The binder covers a mostly helical surface of YfiR, a putative HTH-type transcriptional regulator from Candidatus Thorarchaeota, where a cluster of phenylalanines lies among charged and polar side chains. All the complexes here are models, and the binding outcomes are predicted from them rather than measured.

Target sequence: MPKVVPEYKEKARRSIIESAAQVFAEKGYHKTKMDDIAEKLGVSKGAIYQYFKSKEQIFVEVIDFFMQFKKDEVMSIILSDNPMRIASAEFLEMKIDRALHTQSFGLDLFLEAARNESLRERMAEKYQKIYDEFIGHTEELKEKGVIKKDAEVGVVWRGIVALRDGLISSILLGVNVSDVIETWVKITNMLLKEVLVEVENK

Starting minibinder, 78 residues: MSFKEKVKKVLEEKPDEEKEYLEEQLKEFFGEDYNEEPDEELKKKFKKIFTGYEDKSDEELIEKFKSQVFMLLFYKKK

Predicted structure:
Amino acid sequence: MPKVVPEYKEKARRSIIESAAQVFAEKGYHKTKMDDIAEKLGVSKGAIYQYFKSKEQIFVEVIDFFMQFKKDEVMSIILSDNPMRIASAEFLEMKIDRALHTQSFGLDLFLEAARNESLRERMAEKYQKIYDEFIGHTEELKEKGVIKKDAEVGVVWRGIVALRDGLISSILLGVNVSDVIETWVKITNMLLKEVLVEVENK
Amino acid sequence: MSFKEKVKKVLEEKPDEEKEYLEEQLKEFFGEDYNEEPDEELKKKFKKIFTGYEDKSDEELIEKFKSQVFMLLFYKKK
């Protein structure tokens, strides 16, 4: 498709991001070329360049796409009738395959960020935006009594994200999956009790 | 086409073997009866989950929902 109208422009961007996510998951960031993404989508490389200037720009958008999904998933649980489900063994067990499927992809981000200040700056902007949106939403939850008014939600959020990434990465180094899950359950329970108002103890 | 009809159309375009999985996952995301809500209540549920979308158009919400569906299927084993 050599040209699109504005409404189809958003659909085209999404299709490129989705195709790129699949290629990055299959081949990794380094081995992926713009031609691979074009081939996956069934379009010319020129059509992709109408929307993105480089593989790096696409990669940033793919990572943002994944971060938005993870944020939305957490929000759906926090707004549910059982927000402590985030700390359950079942939550991490269900997500381990997903995490391993995308963890080498996430490691590509850290590798490239270590080497590329421009990429690091762009990812920092995306991360900050998601963080600010999450924190802003949690202020409403404090008013409603779901989250403790004096809770340091940002600190806990950063801690949980770091714990998840570290634990998943440790599986790639041979750490036993059951030990990963046990650690997740115990530590995230401790962290969430500092944030969430306990319904049964009120 | 109403907002709810657009949501249902996204799911109807998927192969039958994926529809049951998607319905199960979407019920976990949006609640057991998410797709039975009137349009305005369904939009409200979407906007609560998709933070940063409070002022977005119906079209933008549907595109976000398509992204959600993609991610759910992307994570499904093949």

The binder's fourth helix lies across target Phe65, Phe66 and Phe69, while its second and third helices meet target Asp72 and Ser76. Each candidate mutates the working design, meaning the best binder so far, and is compared with it.

## Candidate 1: positions 68 and 71

We begin in helix 4, with leucine in place of Gln68 and glycine in place of Met71. Gln68 rests against target Phe69, and Met71 spans all three phenylalanines. In the models, the pair appears to boost binding, and both mutations enter the working design. Leu68 keeps the contact with target Phe69, while Gly71 only grazes the cluster. Leucine probably suits an aromatic neighbour better than an amide does, and glycine may let the helix settle closer, but their contributions cannot be separated.

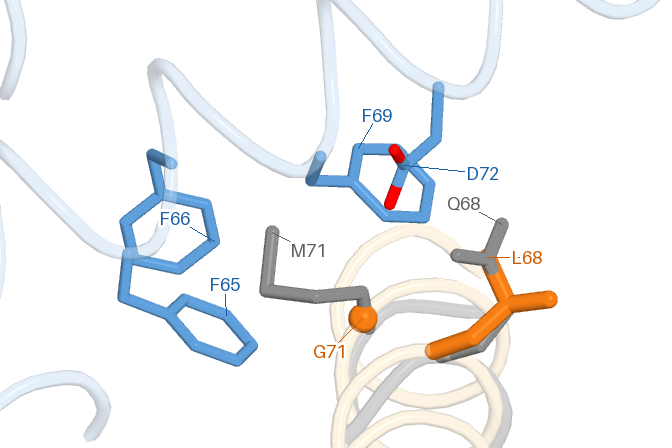
Leu68 and Gly71 near target Phe65, Phe66 and Phe69, with old side chains gray, new ones orange and target residues blue. Dashes in these pictures mark polar contacts in a single prediction; the text goes by what most predictions agree on, which may be fewer bonds.

## Candidate 2: positions 49 and 64

Next come lysine in place of Ile49, which meets target Asp72 and Ser76 from helix 3, and tyrosine in place of Lys64, which salt-bridges that aspartate from helix 4. Predicted affinity falls sharply, and the binder has no reliable placement. Losing the charge pair, the compact nonpolar side chain, or both could be responsible.

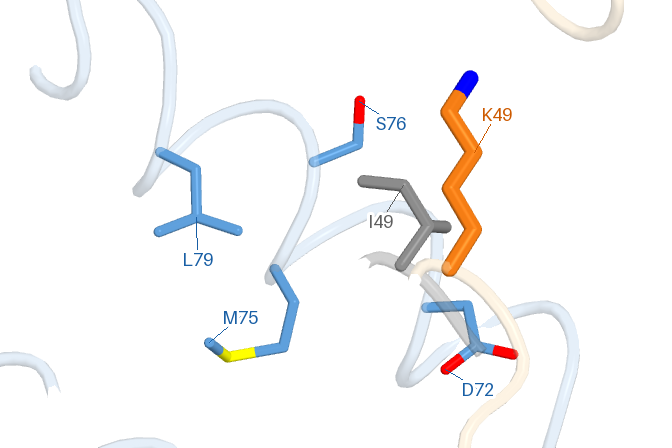
Lysine in place of Ile49, beside target Asp72, Met75 and Ser76.

## Candidate 3: positions 49 and 68

Here valine stands in place of Ile49, next to target Asp72 and Ser76, and asparagine in place of Leu68, on target Phe69. It would seem that these leave predicted affinity far lower. No dependable pose emerges, though both side chains shrink and may fill their sites poorly.

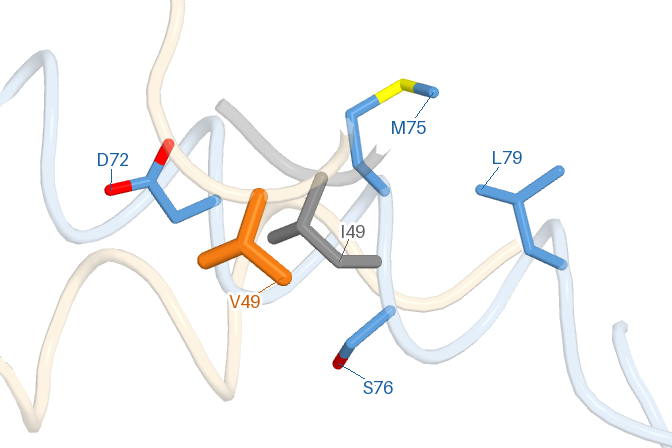
Valine in place of Ile49, overlaid on the earlier pose near target Asp72 and Ser76.

## Candidate 4: positions 29 and 68

Consider tryptophan in place of Phe29, again with asparagine in place of Leu68. Phe29, in helix 2, lies against target Asp72, Glu73 and Ser76, and Leu68 against target Phe69. Modelled affinity is greatly lowered, and the docking is uncertain. The recurrence of Asn68 makes it a suspect, since a short amide offers little to an aromatic ring.

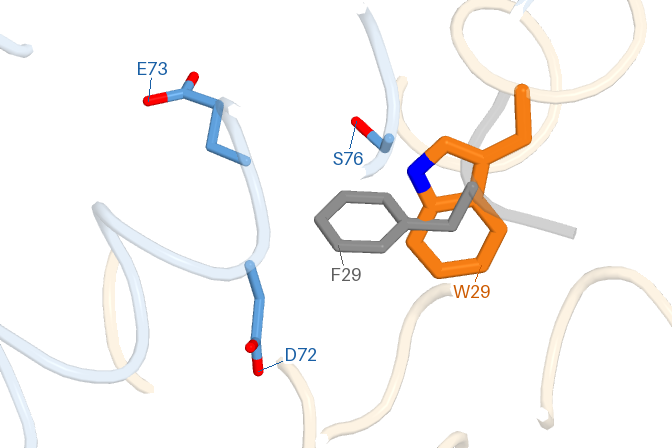
Tryptophan in place of Phe29, with target Asp72, Glu73 and Ser76.

## Candidate 5: positions 15 and 49

Serine in place of Pro15, a loop residue without a lasting target contact, accompanies valine in place of Ile49, beside target Asp72 and Ser76. The pair appears to compromise predicted binding severely, leaving no trustworthy pose. Isoleucine's extra carbon may matter, although removing the proline could also unsettle the binder's fold.

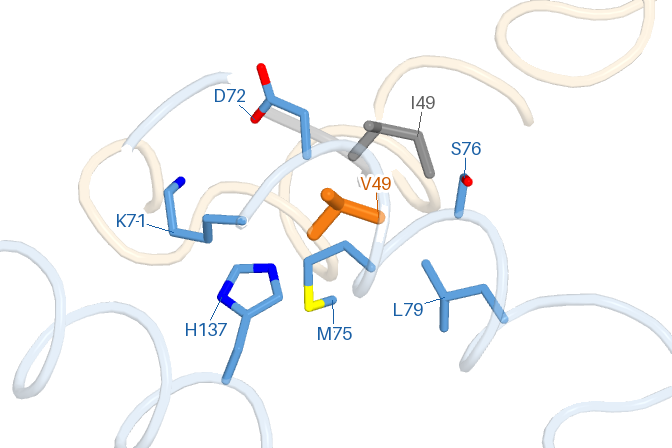
Valine in place of Ile49, superposed on the earlier pose among target Asp72, Met75, Ser76 and Leu79.

## Candidate 6: positions 34 and 68

This candidate has phenylalanine in place of Tyr34, another loop residue with no regular target partner, and asparagine in place of Leu68, on target Phe69. Computed affinity drops steeply, and the binder cannot be placed with confidence. Asn68 has now fared badly with three different companions, which suggests, without isolating it, that it suits this greasy patch poorly.

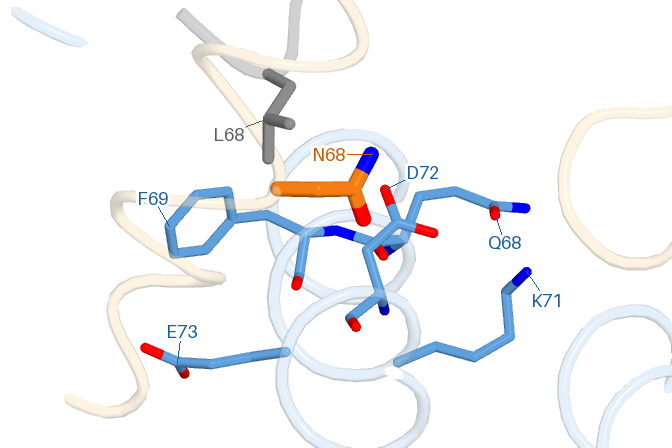
Asparagine in place of Leu68, laid onto the earlier pose near target Phe69 and Asp72.

## Candidate 7: positions 29 and 68

Now we have asparagine in place of Phe29, whose ring covers target Asp72, Glu73 and Ser76, and isoleucine in place of Leu68, against target Phe69. These would seem to leave expected affinity much lower, again without a credible pose. The missing ring is one plausible cause, and isoleucine's branching close to the helix backbone is another.

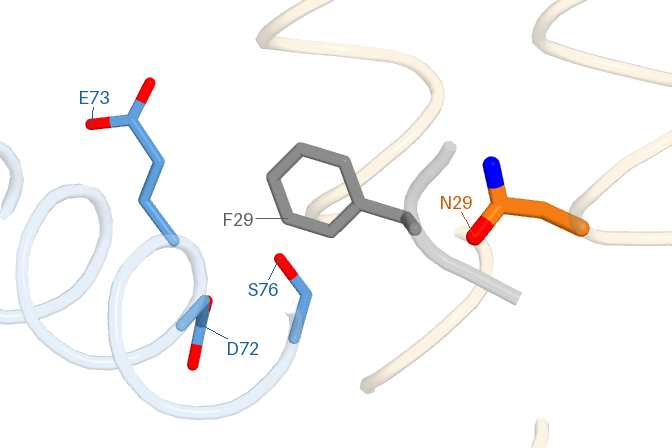
Asparagine in place of Phe29, overlaid on the earlier pose by target Asp72, Glu73 and Ser76.

## Candidate 8: positions 29 and 38

Take tryptophan in place of Phe29, over target Asp72, Glu73 and Ser76, with serine in place of Pro38, a loop residue lacking steady contact. Predicted affinity is raised, and both mutations join the working design.

Trp29 keeps those neighbours and also reaches target Phe69. Ser38 finds no stable partner, and binder Lys66 eases away from target Arg14. The larger ring probably helps by linking helix 2 to the aromatic cluster, though Ser38 could contribute indirectly. This also points further toward Asn68 as the trouble in candidate 4.

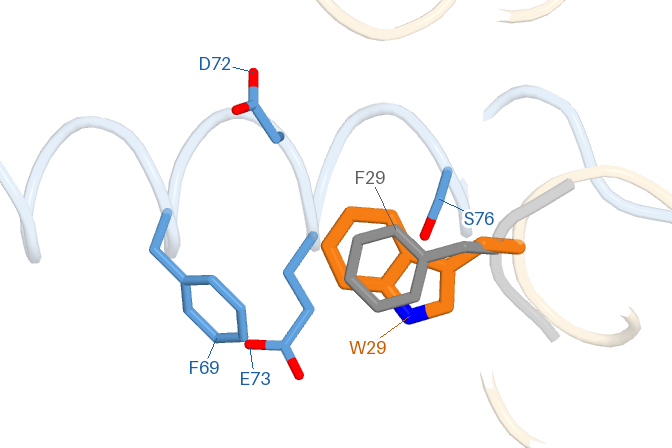
Tryptophan in place of Phe29, with target Phe69, Asp72, Glu73 and Ser76.

## Candidate 9: positions 50 and 70

Leucine goes in place of both Phe50 and Phe70. The first touches target Asp72 from the loop after helix 3, and the second meets target Glu18, Ala21 and Phe65 from helix 4. The change appears to weaken modelled binding greatly. With no reliable pose, we can only suppose that leucine cannot replace the broad face of one or both rings.

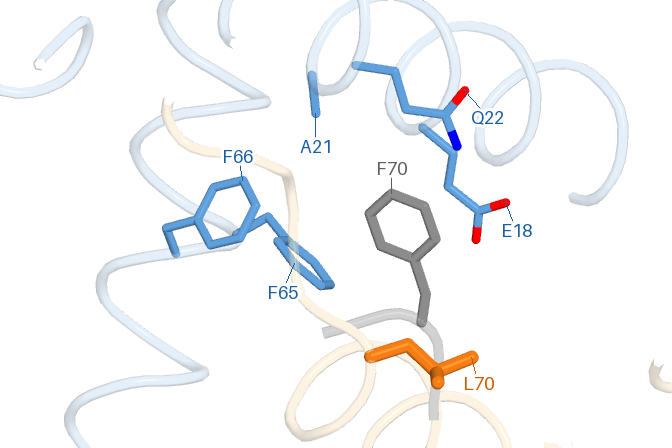
Leucine in place of Phe70, superposed on the earlier pose near target Glu18, Ala21 and Phe65.

## Candidate 10: positions 74 and 75

Farther along helix 4 come methionine in place of Phe74 and glutamine in place of Tyr75. Phe74 nestles among target Ala21, Gln22, Ala25, Phe66 and Thr102, while Tyr75 meets target Phe66, Phe69 and Arg98. Predicted affinity decreases. Met74 retains target Gln22 and Phe66, and Gln75 only target Phe69. A new backbone hydrogen bond between Met74 and target Arg98 apparently cannot repay the lost aromatic packing.

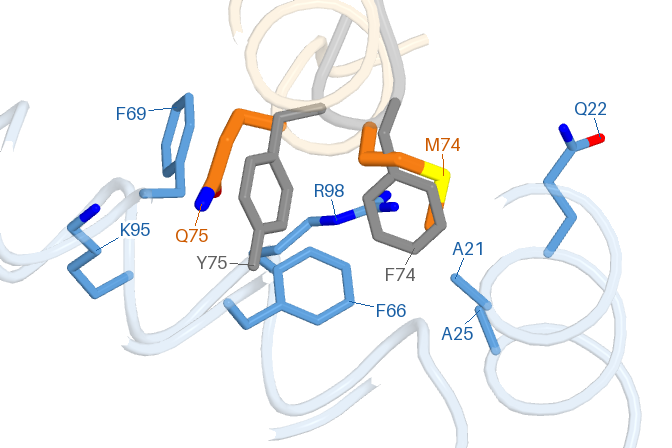
Methionine in place of Phe74 and glutamine in place of Tyr75, near target Gln22, Phe66, Phe69 and Arg98.

## Candidate 11: positions 29 and 67

Lysine in place of Trp29 is paired with isoleucine in place of Ser67. Trp29 spans target Phe69, Asp72, Glu73 and Ser76; Ser67, in helix 4, touches target Phe65 and hydrogen-bonds to target Arg14. It would seem that computed affinity ends up far lower. Lys29 holds only target Ser76, forming no salt bridge with the nearby acids, and Ile67 keeps the ring contact but loses the hydrogen bond. Either loss could matter.

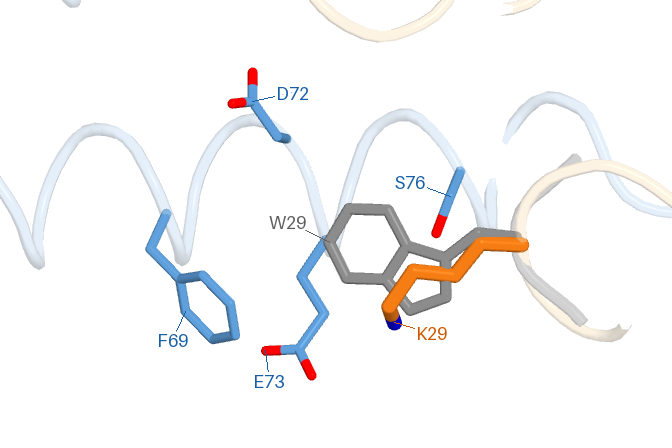
Lysine in place of Trp29, with target Phe69, Asp72, Glu73 and Ser76.

## Candidate 12: positions 50 and 52

Consider two loop mutations: lysine in place of Phe50, on target Asp72, and tyrosine in place of Gly52, which just brushes target Glu133. Predicted affinity is sharply lowered. Lys50 does salt-bridge the aspartate and Tyr52 leans on the glutamate, but binder Thr51 between them loses its hydrogen bonds to target Lys71 and its contact with target Met75. The new interactions probably come at the cost of the loop's seating.

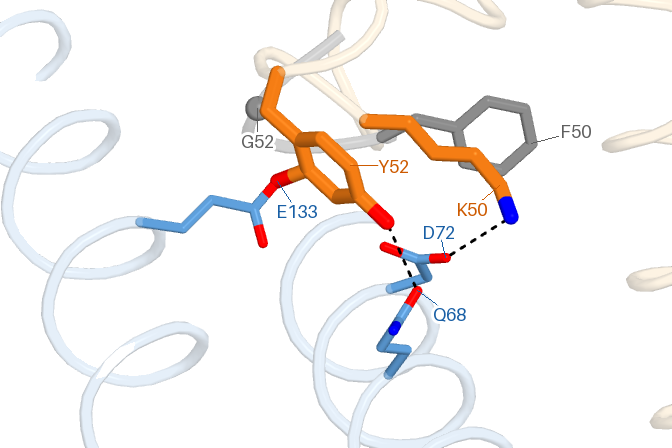
Lysine in place of Phe50 and tyrosine in place of Gly52, with target Gln68, Asp72 and Glu133.

## Candidate 13: positions 66 and 75

Helix 4 receives tyrosine in place of Lys66, which skims target Arg14, and arginine in place of Tyr75, which lies on target Phe66, Phe69 and Arg98. Together they appear to compromise predicted binding badly. The binder adopts a different pose, in which neither new residue holds a steady contact. A positive charge beside target Arg98 may disfavor the original arrangement.

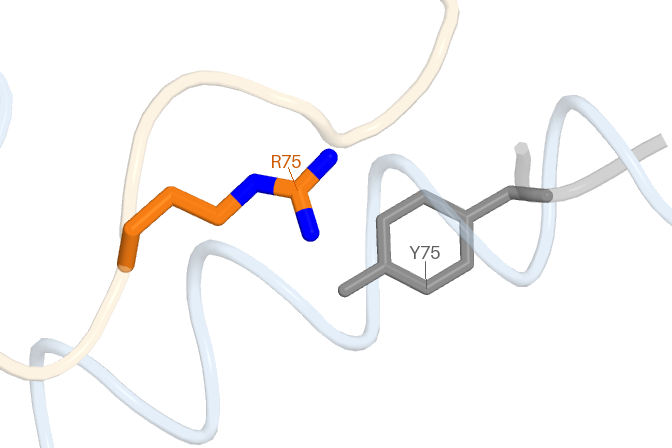
Arginine in place of Tyr75, with the old binder laid onto the new pose and no target residue near enough to draw.

## Candidate 14: positions 51 and 75

Here proline is in place of Thr51, which hydrogen-bonds to target Lys71 and touches target Met75 and His137, and leucine is in place of Tyr75, on target Phe66, Phe69 and Arg98. Modelled affinity decreases greatly. Leu75 keeps its neighbours, whereas Pro51 loses the hydrogen bonds and the methionine contact, and binder Ile49 slips off target Asp72. Proline, lacking both a hydroxyl and a backbone NH, is the likelier cause.

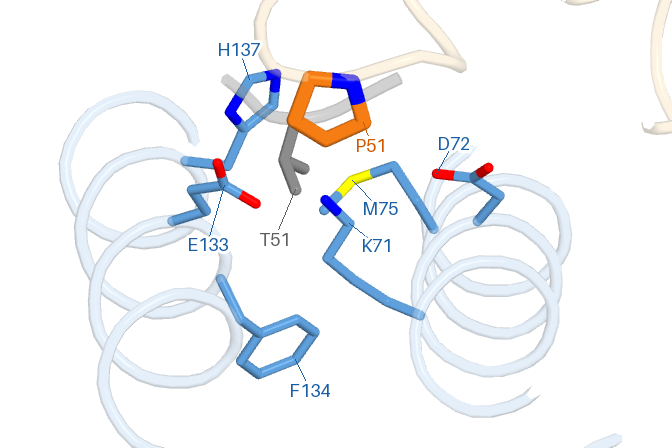
Proline in place of Thr51, among target Lys71, Met75 and His137.

## Candidate 15: positions 68 and 75

Next are valine in place of Leu68, on target Phe69, and phenylalanine in place of Tyr75, on target Phe66, Phe69 and Arg98. These would seem to leave predicted affinity about where it was, and the working design is unchanged. Phe75 preserves the ring's contacts, suggesting that the hydroxyl is dispensable. Val68 only grazes target Phe69 and Asp72, so nonpolar character may count for more than close packing here.

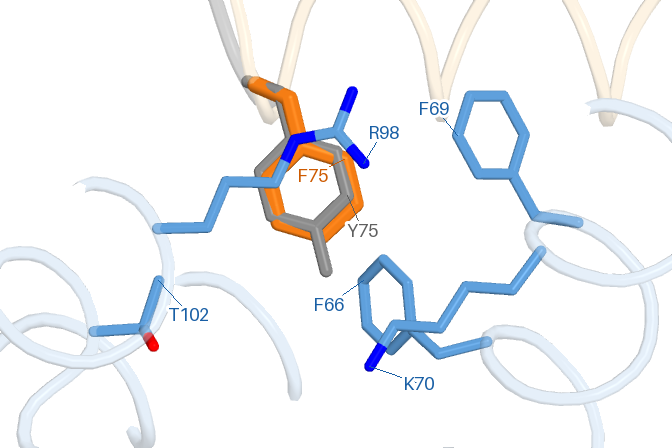
Phenylalanine in place of Tyr75, with target Phe66, Phe69 and Arg98.

## Candidate 16: positions 29 and 49

Take phenylalanine in place of Trp29 and asparagine in place of Ile49. Both old residues touch target Asp72 and Ser76, with Trp29 also reaching target Phe69 and Glu73. Expected affinity is lowered. Phe29 falls short of target Phe69, and Asn49 trades target Asp72 for Met75, so either could contribute. The contacts do not explain why this candidate suffers less than those carrying the more conservative Val49.

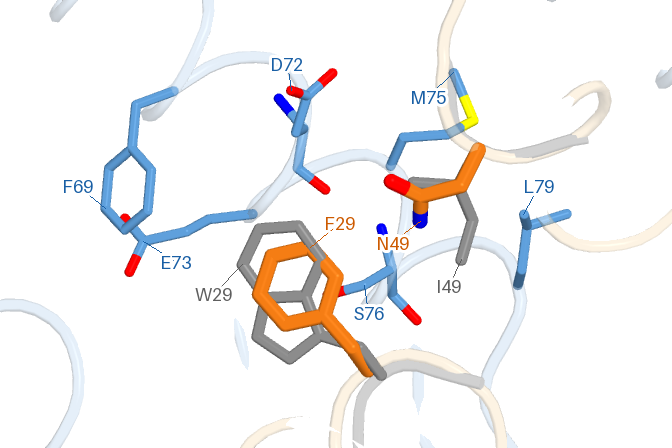
Phenylalanine in place of Trp29 and asparagine in place of Ile49, near target Phe69, Asp72, Met75 and Ser76.

## Candidate 17: positions 50 and 70

Arginine goes in place of both Phe50, on target Asp72, and Phe70, on target Glu18, Ala21 and Phe65. In the models, this appears to compromise binding severely. Arg70 gives up the ring's packing and sits near target Arg14, where repulsion is likely. Arg50 salt-bridges the aspartate, but binder Thr51 again lets go of target Lys71 and Met75, and its new hydrogen bond to target His137 seems insufficient compensation.

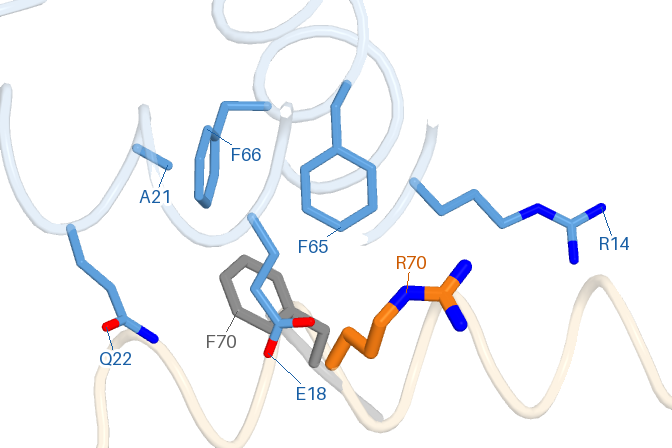
Arginine in place of Phe70, with target Arg14, Glu18, Ala21 and Phe65.

## What the predictions favor

The best design overall is candidate 8, which carries Trp29, Ser38, Leu68 and Gly71 and is predicted to bind far better than the starting binder, with a confidently modelled interface.

Final sequence: MSFKEKVKKVLEEKPDEEKEYLEEQLKEWFGEDYNEESDEELKKKFKKIFTGYEDKSDEELIEKFKSLVFGLLFYKKK

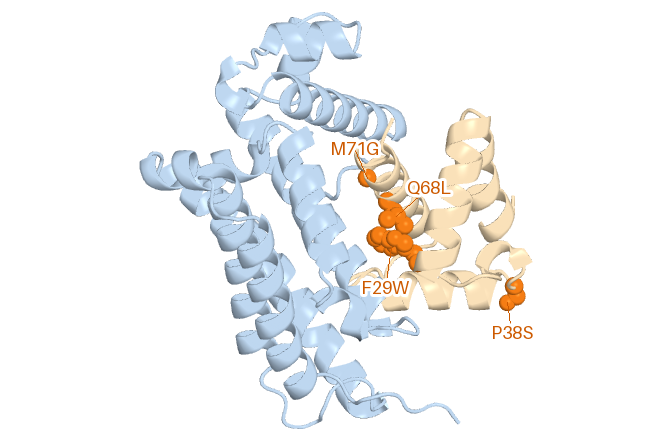
The whole final complex, with the target pale blue, the binder pale orange and side chains that differ from the start as orange spheres.

The predictions favor a nonpolar face on helix 4 against target Phe65, Phe66 and Phe69. That means aromatic rings at binder positions 70, 74 and 75, with Leu68 and Leu72 alongside and room for glycine at 71. Valine at 68 and phenylalanine at 75 are tolerated together. From helix 2, tryptophan at 29 extends this cover to target Phe69.

Around that core, the models favor keeping binder Ile49 and Phe50 against target Asp72, and the hydrogen bonds from binder Thr51 and Ser67 to target Lys71 and Arg14. Binder Glu28, Glu63 and Lys64 form salt bridges with target Arg85, Arg14 and Asp72 respectively, though none is tested alone.

Because the mutations come in pairs, the cautions are inferences. The predictions argue against asparagine at binder position 68, replacing Ile49, proline at 51, and exchanging interface rings for smaller or charged side chains, even where the exchange buys a salt bridge.